Scientist: The site on this target, a probable zinc-binding domain-containing protein, mixes exposed phenylalanines with lysines and arginines. How does an antibody Fv cover oily rings while compensating charged groups for the water they lose?

The target sequence is MSTGGHSVSYQDKTIKCRDCGQDFVFSASEQQFFAEKGFTNEPKRCPTCRRAKRDSTSSAQGNQRTW

The starting Fv is VH: EVKLEESGAELVRPGASVTLSCAASGYDFTYYGIHWVKQPPVGGLEWIGTLYLLDGRLAYNQNFKGRATLTADKSSSTAYMELRSLTSEDSAVYYCTRSEGPGPYPGDDDVMAYWGQGTSVTVSS VL: DIQMTQSPSSLSASLGGKVTITCQSSQDVSFDLGWYQHKPGKGPRLLIHYTDELAPDIPSRFSGSGSGRDYSFSISNLEPEDTATYYCLQDRRYPFTFGAGTKLELK

Predicted complex (target, then binder):
Amino acid sequence: MSTGGHSVSYQDKTIKCRDCGQDFVFSASEQQFFAEKGFTNEPKRCPTCRRAKRDSTSSAQGNQRTW
Amino acid sequence: EVKLEESGAELVRPGASVTLSCAASGYDFTYYGIHWVKQPPVGGLEWIGTLYLLDGRLAYNQNFKGRATLTADKSSSTAYMELRSLTSEDSAVYYCTRSEGPGPYPGDDDVMAYWGQGTSVTVSS
Amino acid sequence: DIQMTQSPSSLSASLGGKVTITCQSSQDVSFDLGWYQHKPGKGPRLLIHYTDELAPDIPSRFSGSGSGRDYSFSISNLEPEDTATYYCLQDRRYPFTFGAGTKLELK
Repeated sequence: MSTGGHSVSYQDKTIKCRDCGQDFVFSASEQQFFAEKGFTNEPKRCPTCRRAKRDSTSSAQGNQRTW
Repeated sequence: EVKLEESGAELVRPGASVTLSCAASGYDFTYYGIHWVKQPPVGGLEWIGTLYLLDGRLAYNQNFKGRATLTADKSSSTAYMELRSLTSEDSAVYYCTRSEGPGPYPGDDDVMAYWGQGTSVTVSS
Repeated sequence: DIQMTQSPSSLSASLGGKVTITCQSSQDVSFDLGWYQHKPGKGPRLLIHYTDELAPDIPSRFSGSGSGRDYSFSISNLEPEDTATYYCLQDRRYPFTFGAGTKLELK
């Protein structure tokens, strides 16, 4: 069984961001990259919300609001 | 199969430091975060910090900031936690755990999906 | 920090029965809430993530629900191996925080 070894492009897929509810695109090229790397999970958050969650705190340059 | 193999039990004196290791296999180490969690003998679980290997970002629980240092060696797929200035309150089992979310998107999913077996640290005089 | 108030702290239940454990967060965690089983001598085991999504190979007798600040976890058709401590964890905001745990004992 092929594990997605095709280099043929996928079709763009619209996903609803679990944080903000806005649609974002999981592009054909992103899907191909995930398949090539064996990543089985799809993104759950749009790029903006993903970045916001990562930037909410850090030990070295952390956001003081996260306490 | 994702596996996290933690280093063996440590017996150390107060004031010393210890470095715990977490050897990862079965996945691309550089695309995921590694969390560290403390389980004291009494009480519940406490998150210590996370190292995100893709971009090198660190997040620390304030309770451990300044005493814990999280690092990794990408060539050996091994994460490390150094704890300094140990007291009896640091006697605990320490776990490493890997995120579940899509590897290339830090911040997408911090679920603690895969866990090591734990390393027991005992601090005694 | 987001405090997780987990209830009850302990309970006893009969084989074949059902138990429900709750967690209330001090702030909205927007479904970023997981449930973990912890047995002595082993690492914790992920049962449920994102409020109600079963982890791989976890039987459907484990379930979760909730939203906002109020989350529930249930185990139905209790088996002897369900004796363990159960934790909720929010992974919405740093620092990630666990509930204090619920120790489940089967009679």

Colleague: Everything we say about structures and binding comes from computation, not measurement. Numbering runs sequentially along each chain, and each round is compared with the template, the best design so far.

Scientist: Does VH D55S bind more tightly or more loosely than the starting design?

Colleague: Neither; it is predicted to bind about as well. Asp55 in CDR-H2 forms a salt bridge with target Arg54, whereas serine finds no lasting partner. A new bridge from VL Asp32 to target Lys53 may compensate. The template stays.

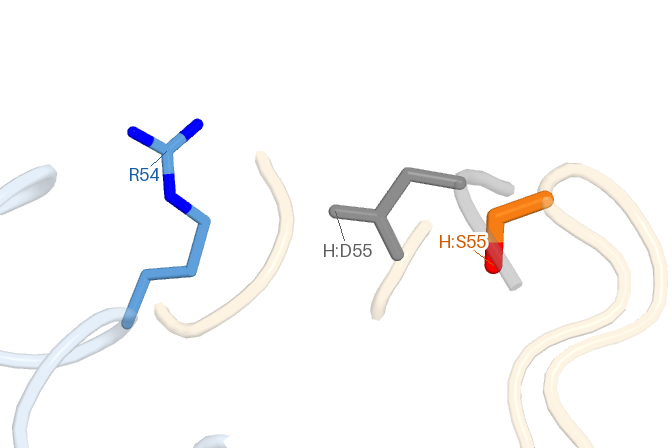
VH D55S beside target Arg54, with the old side chain gray, the new one orange and target residues blue. In every panel, a dashed line is a polar contact in that particular model; a bond that most other predictions lack is treated as absent in the text.

Scientist: Is binding preserved, improved or reduced by VH L58I?

Colleague: Preserved, in the prediction. This CDR-H2 leucine only grazes target Ser59, and isoleucine only grazes target Gln64, Arg65 and Thr66, so little seems at stake. Leucine stays.

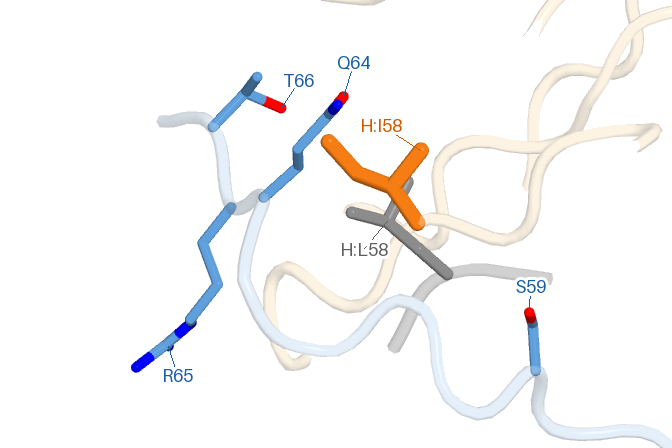
VH L58I with target Ser59, Gln64, Arg65 and Thr66.

Scientist: How would you classify VH P102K+D108N: enhancing, neutral or detrimental?

Colleague: Neutral, as modelled. In CDR-H3, Pro102 rests on target Phe34, while Asp108 pairs with target Arg50 and hydrogen-bonds to the target's backbone. Neither replacement holds a steady contact, but the pose shifts and VL gains contacts with target Arg18 and Arg45, perhaps offsetting the loss. Neither substitution is kept.

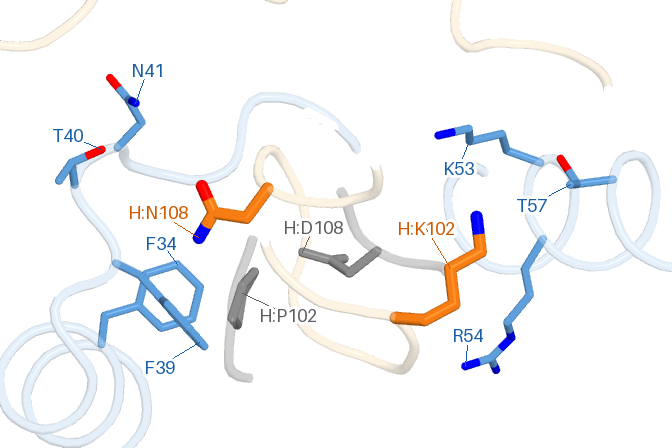
VH P102K+D108N, the old binder laid onto the new pose, with target Phe34, Asn41, Lys53 and Arg54.

Scientist: Does VH D109Y bind less or more avidly?

Colleague: More avidly, by prediction. Asp109 in CDR-H3 touches only target Lys44, forming a salt bridge. In a shifted pose, tyrosine lies along target Asn41 through Lys44 and hydrogen-bonds to the Glu42 backbone. That broader coverage plausibly outweighs the lost bridge. This becomes the template.

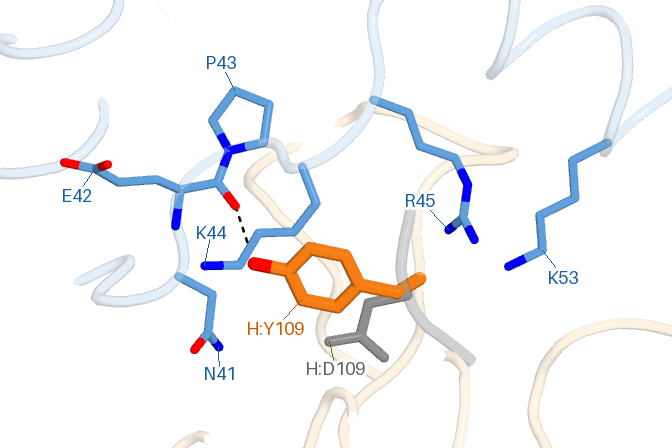
VH D109Y with target Asn41, Glu42, Pro43 and Lys44.

Scientist: Does VH Y105K + VL Y50E weaken or strengthen the grip?

Colleague: It is predicted to weaken it, and is dropped. VH Tyr105 in CDR-H3 contacts target Glu30, Phe34, Pro43 and Arg50; VL Tyr50 in CDR-L2 lies against target Arg18 and Lys44. Losing both rings may cost too much packing, but the variant has no reliable placement to inspect.

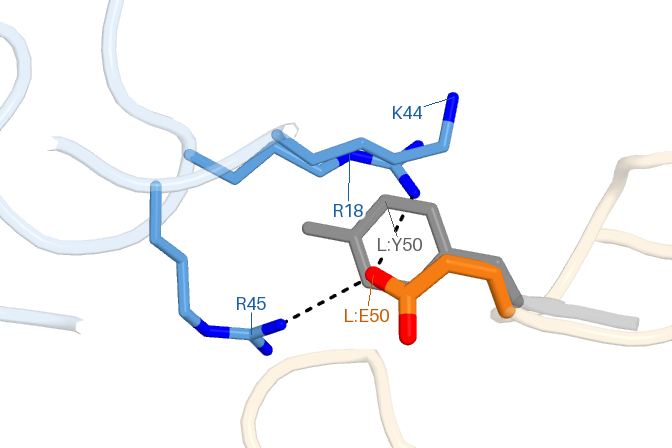
VL Y50E with target Arg18, Lys44 and Arg45.

Scientist: Is binding tighter or looser with VH D28E+R57E?

Colleague: About the same, as computed. Position 28 in CDR-H1 lacks a steady partner with either acid. In CDR-H2, Arg57 only brushes target Trp67, while glutamate pairs with target Arg54 and rests on Arg65. VH Tyr109 loses some packing, possibly cancelling that gain. The template stands.

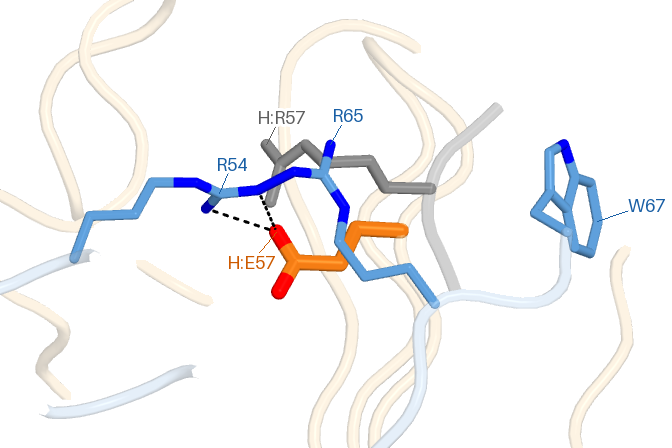
VH R57E with target Arg54, Arg65 and Trp67.

Scientist: Does VH Y32F+E100D preserve, improve or reduce binding?

Colleague: It improves predicted binding, and both substitutions go forward. Phe32 in CDR-H1 still packs against target Phe39, giving up tyrosine's hydrogen bond to the target Lys37 backbone. In CDR-H3, Glu100 skims target Asn41, whereas Asp100 hydrogen-bonds to it through its own backbone. VH Asp28 also gains a bridge to target Lys37. Neither substitution can be credited alone.

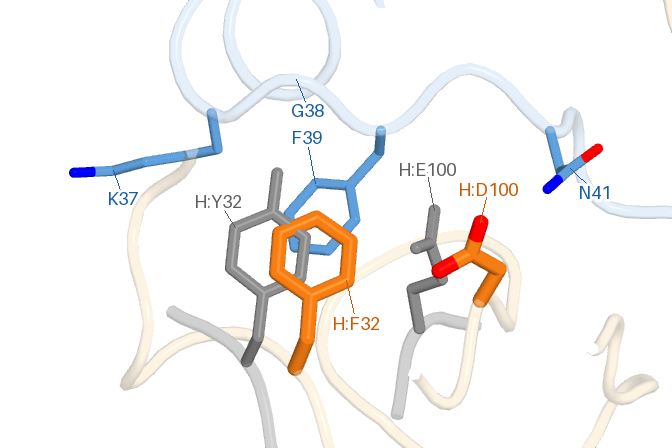
VH Y32F+E100D with target Lys37, Gly38, Phe39 and Asn41.

Scientist: Is VH P102L + VL D32Y enhancing, neutral or detrimental?

Colleague: Strongly detrimental in the model, so it is discarded. VH Pro102 fits against target Phe34, Glu42 and Pro43, and VL Asp32 in CDR-L1 pairs with target Arg45 and Lys53. No trustworthy pose emerges for the variant. Lost loop rigidity, lost charge pairing or both could be responsible.

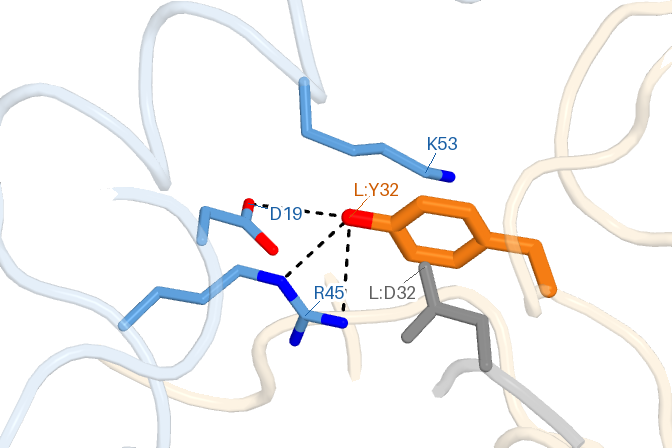
VL D32Y with target Asp19, Arg45 and Lys53.

Scientist: Does VH D108I bind less or more avidly?

Colleague: Less avidly, the prediction says. In this template, Asp108 forms salt bridges with target Arg45 and Arg50 and hydrogen-bonds to the Lys44 and Arg45 backbone. Isoleucine has no polar side-chain atoms and merely packs against Arg50. Aspartate stays.

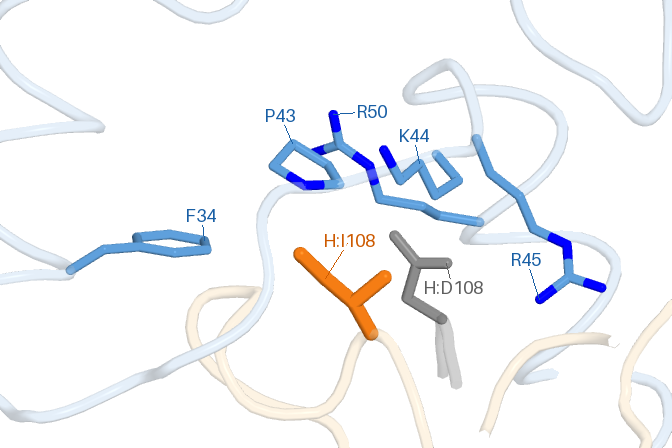
VH D108I with target Pro43, Lys44, Arg45 and Arg50.

Scientist: What does VH D108W do to the grip?

Colleague: It weakens the modelled grip and is not kept. Tryptophan also retains only packing on target Arg50, so a large ring apparently cannot replace aspartate's polar network. The earlier tolerance of asparagine came with another template, a second substitution and a shifted pose.

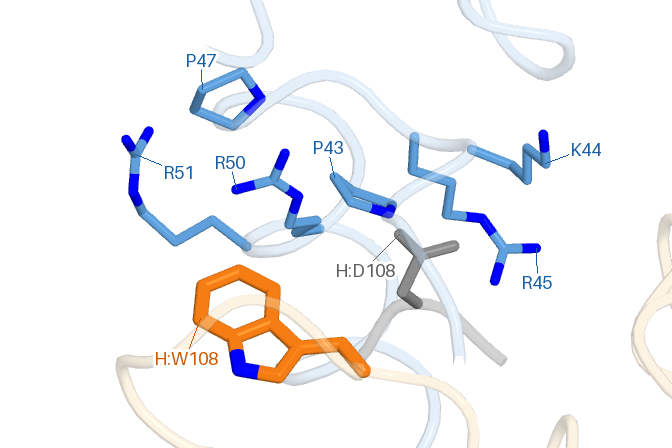
VH D108W with target Pro43, Lys44, Arg45 and Arg50.

Scientist: Does VH D28Y+R57Y bind more tightly or more loosely?

Colleague: Far more tightly, as predicted, making it the new template. Tyr28 trades a salt bridge with target Lys37 for packing against it. Tyr57 gives up arginine's contact with target Asn63, lying against target Arg54 and hydrogen-bonding to its backbone, while VH Asp55 regains its bridge to Arg54. Rings can cover the long stems of basic side chains, which may explain the pair's joint gain.

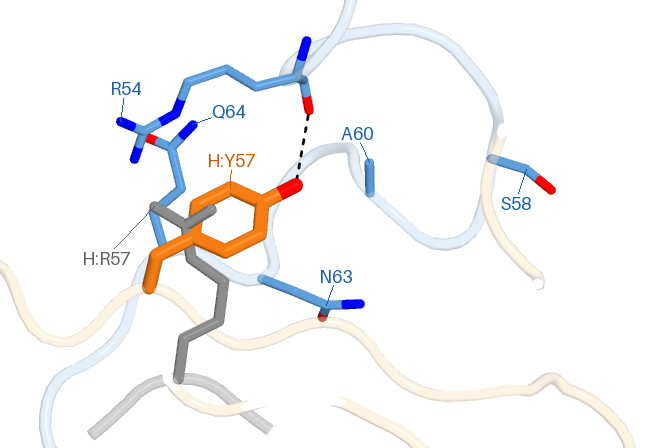
VH R57Y with target Arg54, Ser58, Asn63 and Gln64.

Scientist: Is binding preserved, improved or reduced by VH D108A + VL R93Y?

Colleague: Greatly reduced, in the computation. Ala108 only brushes target Arg45 and Lys53, forfeiting aspartate's network. In CDR-L3, Arg93 skims target Thr57, and tyrosine packs on target Ser56 instead. Position 108 is the likelier cause, though it is not isolated here. The template stays.

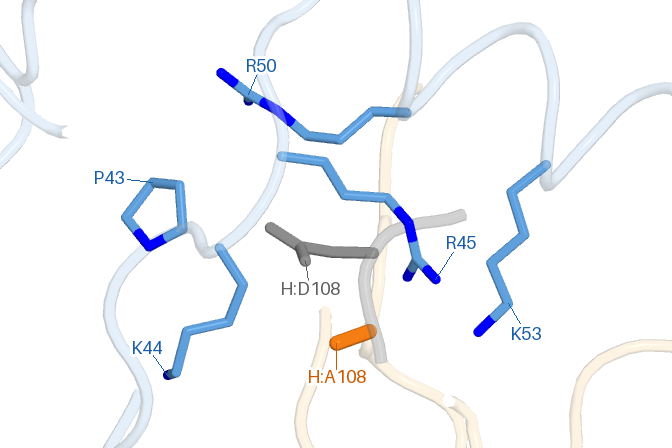
VH D108A with target Lys44, Arg45, Arg50 and Lys53.

Scientist: How would you classify VH Y31F?

Colleague: Severely detrimental to predicted affinity, so tyrosine stays. Either ring at this CDR-H1 position packs against target Phe33, Lys37 and Phe39. VL Tyr50 loses a hydrogen bond to target Arg18, but the contacts do not explain why removing a hydroxyl costs so much.

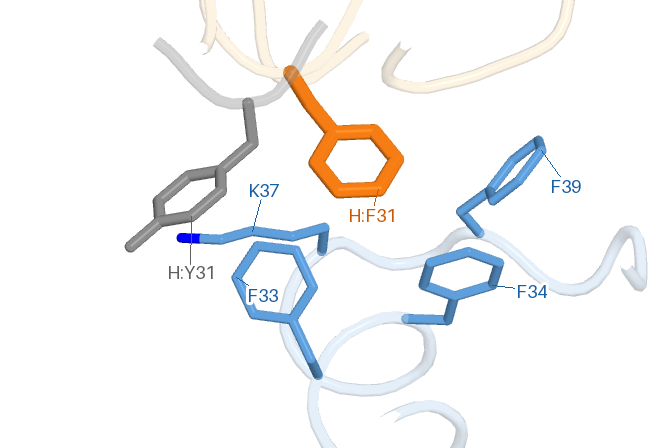
VH Y31F with target Phe33, Phe34, Lys37 and Phe39.

Scientist: Does VH D108Y + VL Y94T bind less or more avidly?

Colleague: Far less avidly, as modelled, and it is set aside. The pose shifts, leaving Tyr108 only glancing contact with target Arg50, Lys53 and Arg54. Thr94 in CDR-L3 packs on target Thr57, which tyrosine only grazes, but that seemingly cannot repay the loss of aspartate's bonds.

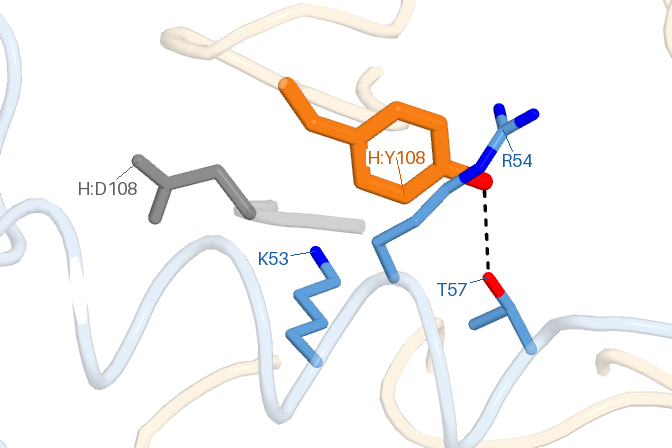
VH D108Y, the old binder laid onto the new pose, with target Lys53, Arg54 and Thr57.

Scientist: Does VH Y109E weaken or strengthen the grip?

Colleague: Neither; the predicted grip is essentially unchanged. Glutamate gives up tyrosine's contacts with target Asn41 and Glu42 but forms a salt bridge with Lys44. Aspartate does that too yet trails tyrosine, so glutamate's longer reach or the altered template may matter. Tyrosine stays.

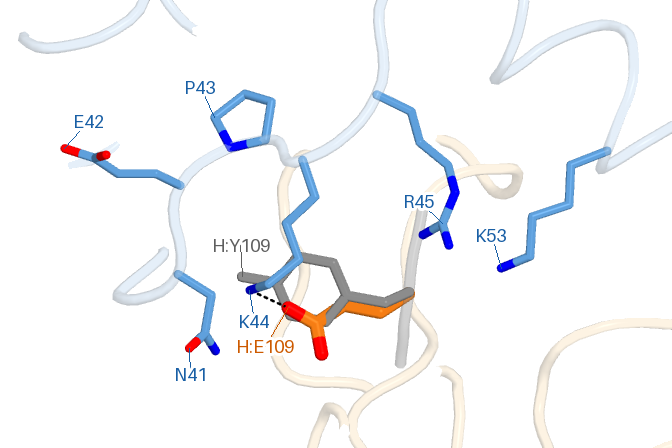
VH Y109E with target Asn41, Glu42, Pro43 and Lys44.

Scientist: Is binding tighter or looser with VL H49S?

Colleague: Much looser, the model suggests, so histidine stays. Either residue at this framework position only skims target Asn41. However, VH Pro102 leaves target Glu42 and Pro43, and VH Asp100 changes how it bonds to Asn41. I infer that histidine helps position CDR-H3.

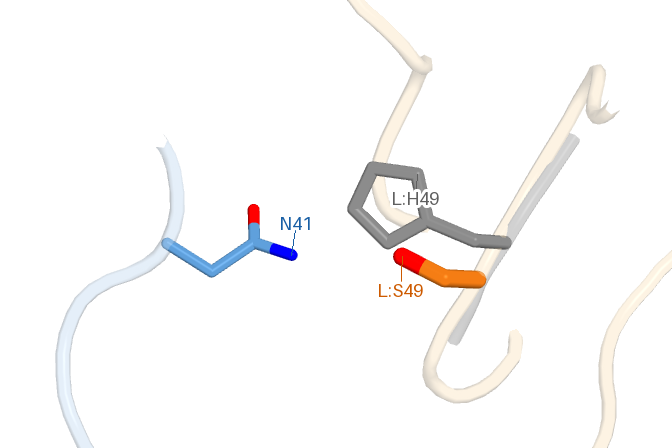
VL H49S beside target Asn41.

Scientist: Does VH D108W+V111L preserve, improve or reduce binding?

Colleague: It reduces predicted binding sharply and is dropped. Trp108 packs against target Phe34, Glu42, Pro43 and Arg50, without aspartate's polar bonds. Leu111 in CDR-H3 loses valine's faint contact with target Asn41. Even broad packing seems a poor exchange at position 108.

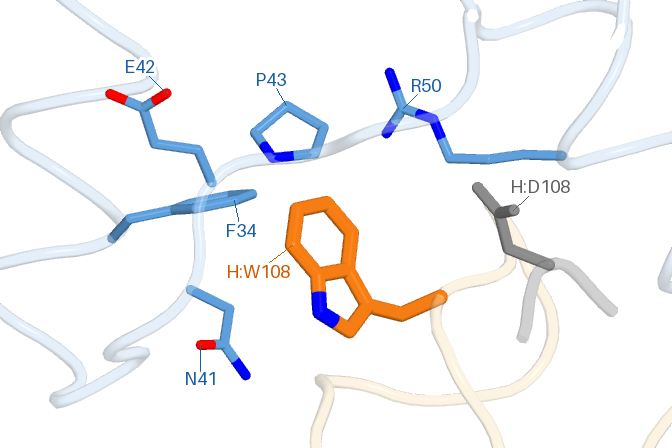
VH D108W, the old binder laid onto the new pose, with target Phe34, Glu42, Pro43 and Arg50.

Scientist: Is VH F32V+G103N enhancing, neutral or detrimental?

Colleague: Strongly detrimental, by prediction, so the template stands. Val32 still touches target Phe39, but Asn103 in CDR-H3 loses glycine's light contact with target Phe34 and Phe39, and the pose shifts. The loop may need glycine's backbone freedom, or valine may be too small; the pair cannot distinguish these.

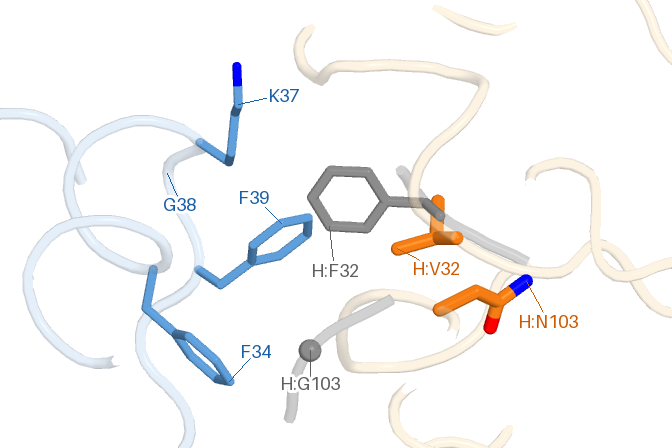
VH F32V+G103N with target Phe34, Lys37, Gly38 and Phe39.

Scientist: Which design is best overall?

Colleague: The one carrying VH D28Y+Y32F+R57Y+E100D+D109Y. It is predicted to bind far better than the start, with moderate confidence in its interface.

Its sequence is VH: EVKLEESGAELVRPGASVTLSCAASGYYFTYFGIHWVKQPPVGGLEWIGTLYLLDGYLAYNQNFKGRATLTADKSSSTAYMELRSLTSEDSAVYYCTRSDGPGPYPGDYDVMAYWGQGTSVTVSS VL: DIQMTQSPSSLSASLGGKVTITCQSSQDVSFDLGWYQHKPGKGPRLLIHYTDELAPDIPSRFSGSGSGRDYSFSISNLEPEDTATYYCLQDRRYPFTFGAGTKLELK

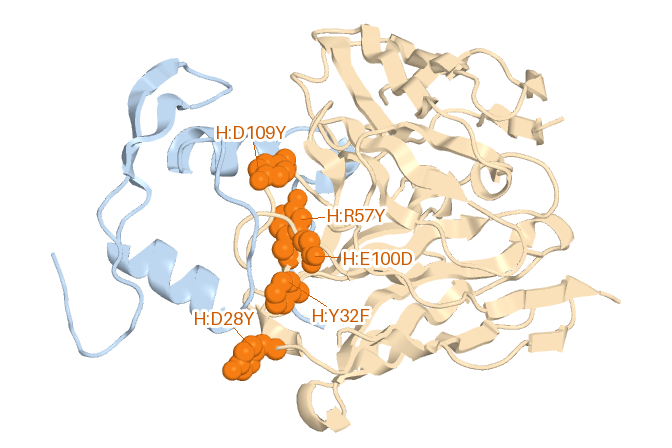
The final complex, target pale blue and binder pale orange, with side chains that differ from the start as orange spheres.

Scientist: What does this target want from a binder?

Colleague: The predictions favor rings over its hydrophobic patch: VH Tyr31, Phe32, Pro102 and Pro104 around target Phe33, Phe34 and Phe39. They favor acids facing its basic cluster, chiefly VH Asp108 at target Arg45 and Arg50, with VL Asp32 at Arg45 and Lys53. Tyrosines at VH 28 and 57 together suit target Lys37 and Arg54, and VH 109 takes tyrosine or glutamate beside target Lys44.

They disfavor hydrophobic or aromatic replacements for VH Asp108, removing the VH Tyr31 hydroxyl, and shrinking VL His49 to serine. With less certainty, since these change only in pairs, they also favor keeping VH Gly103, VH Tyr105 and VL Tyr50.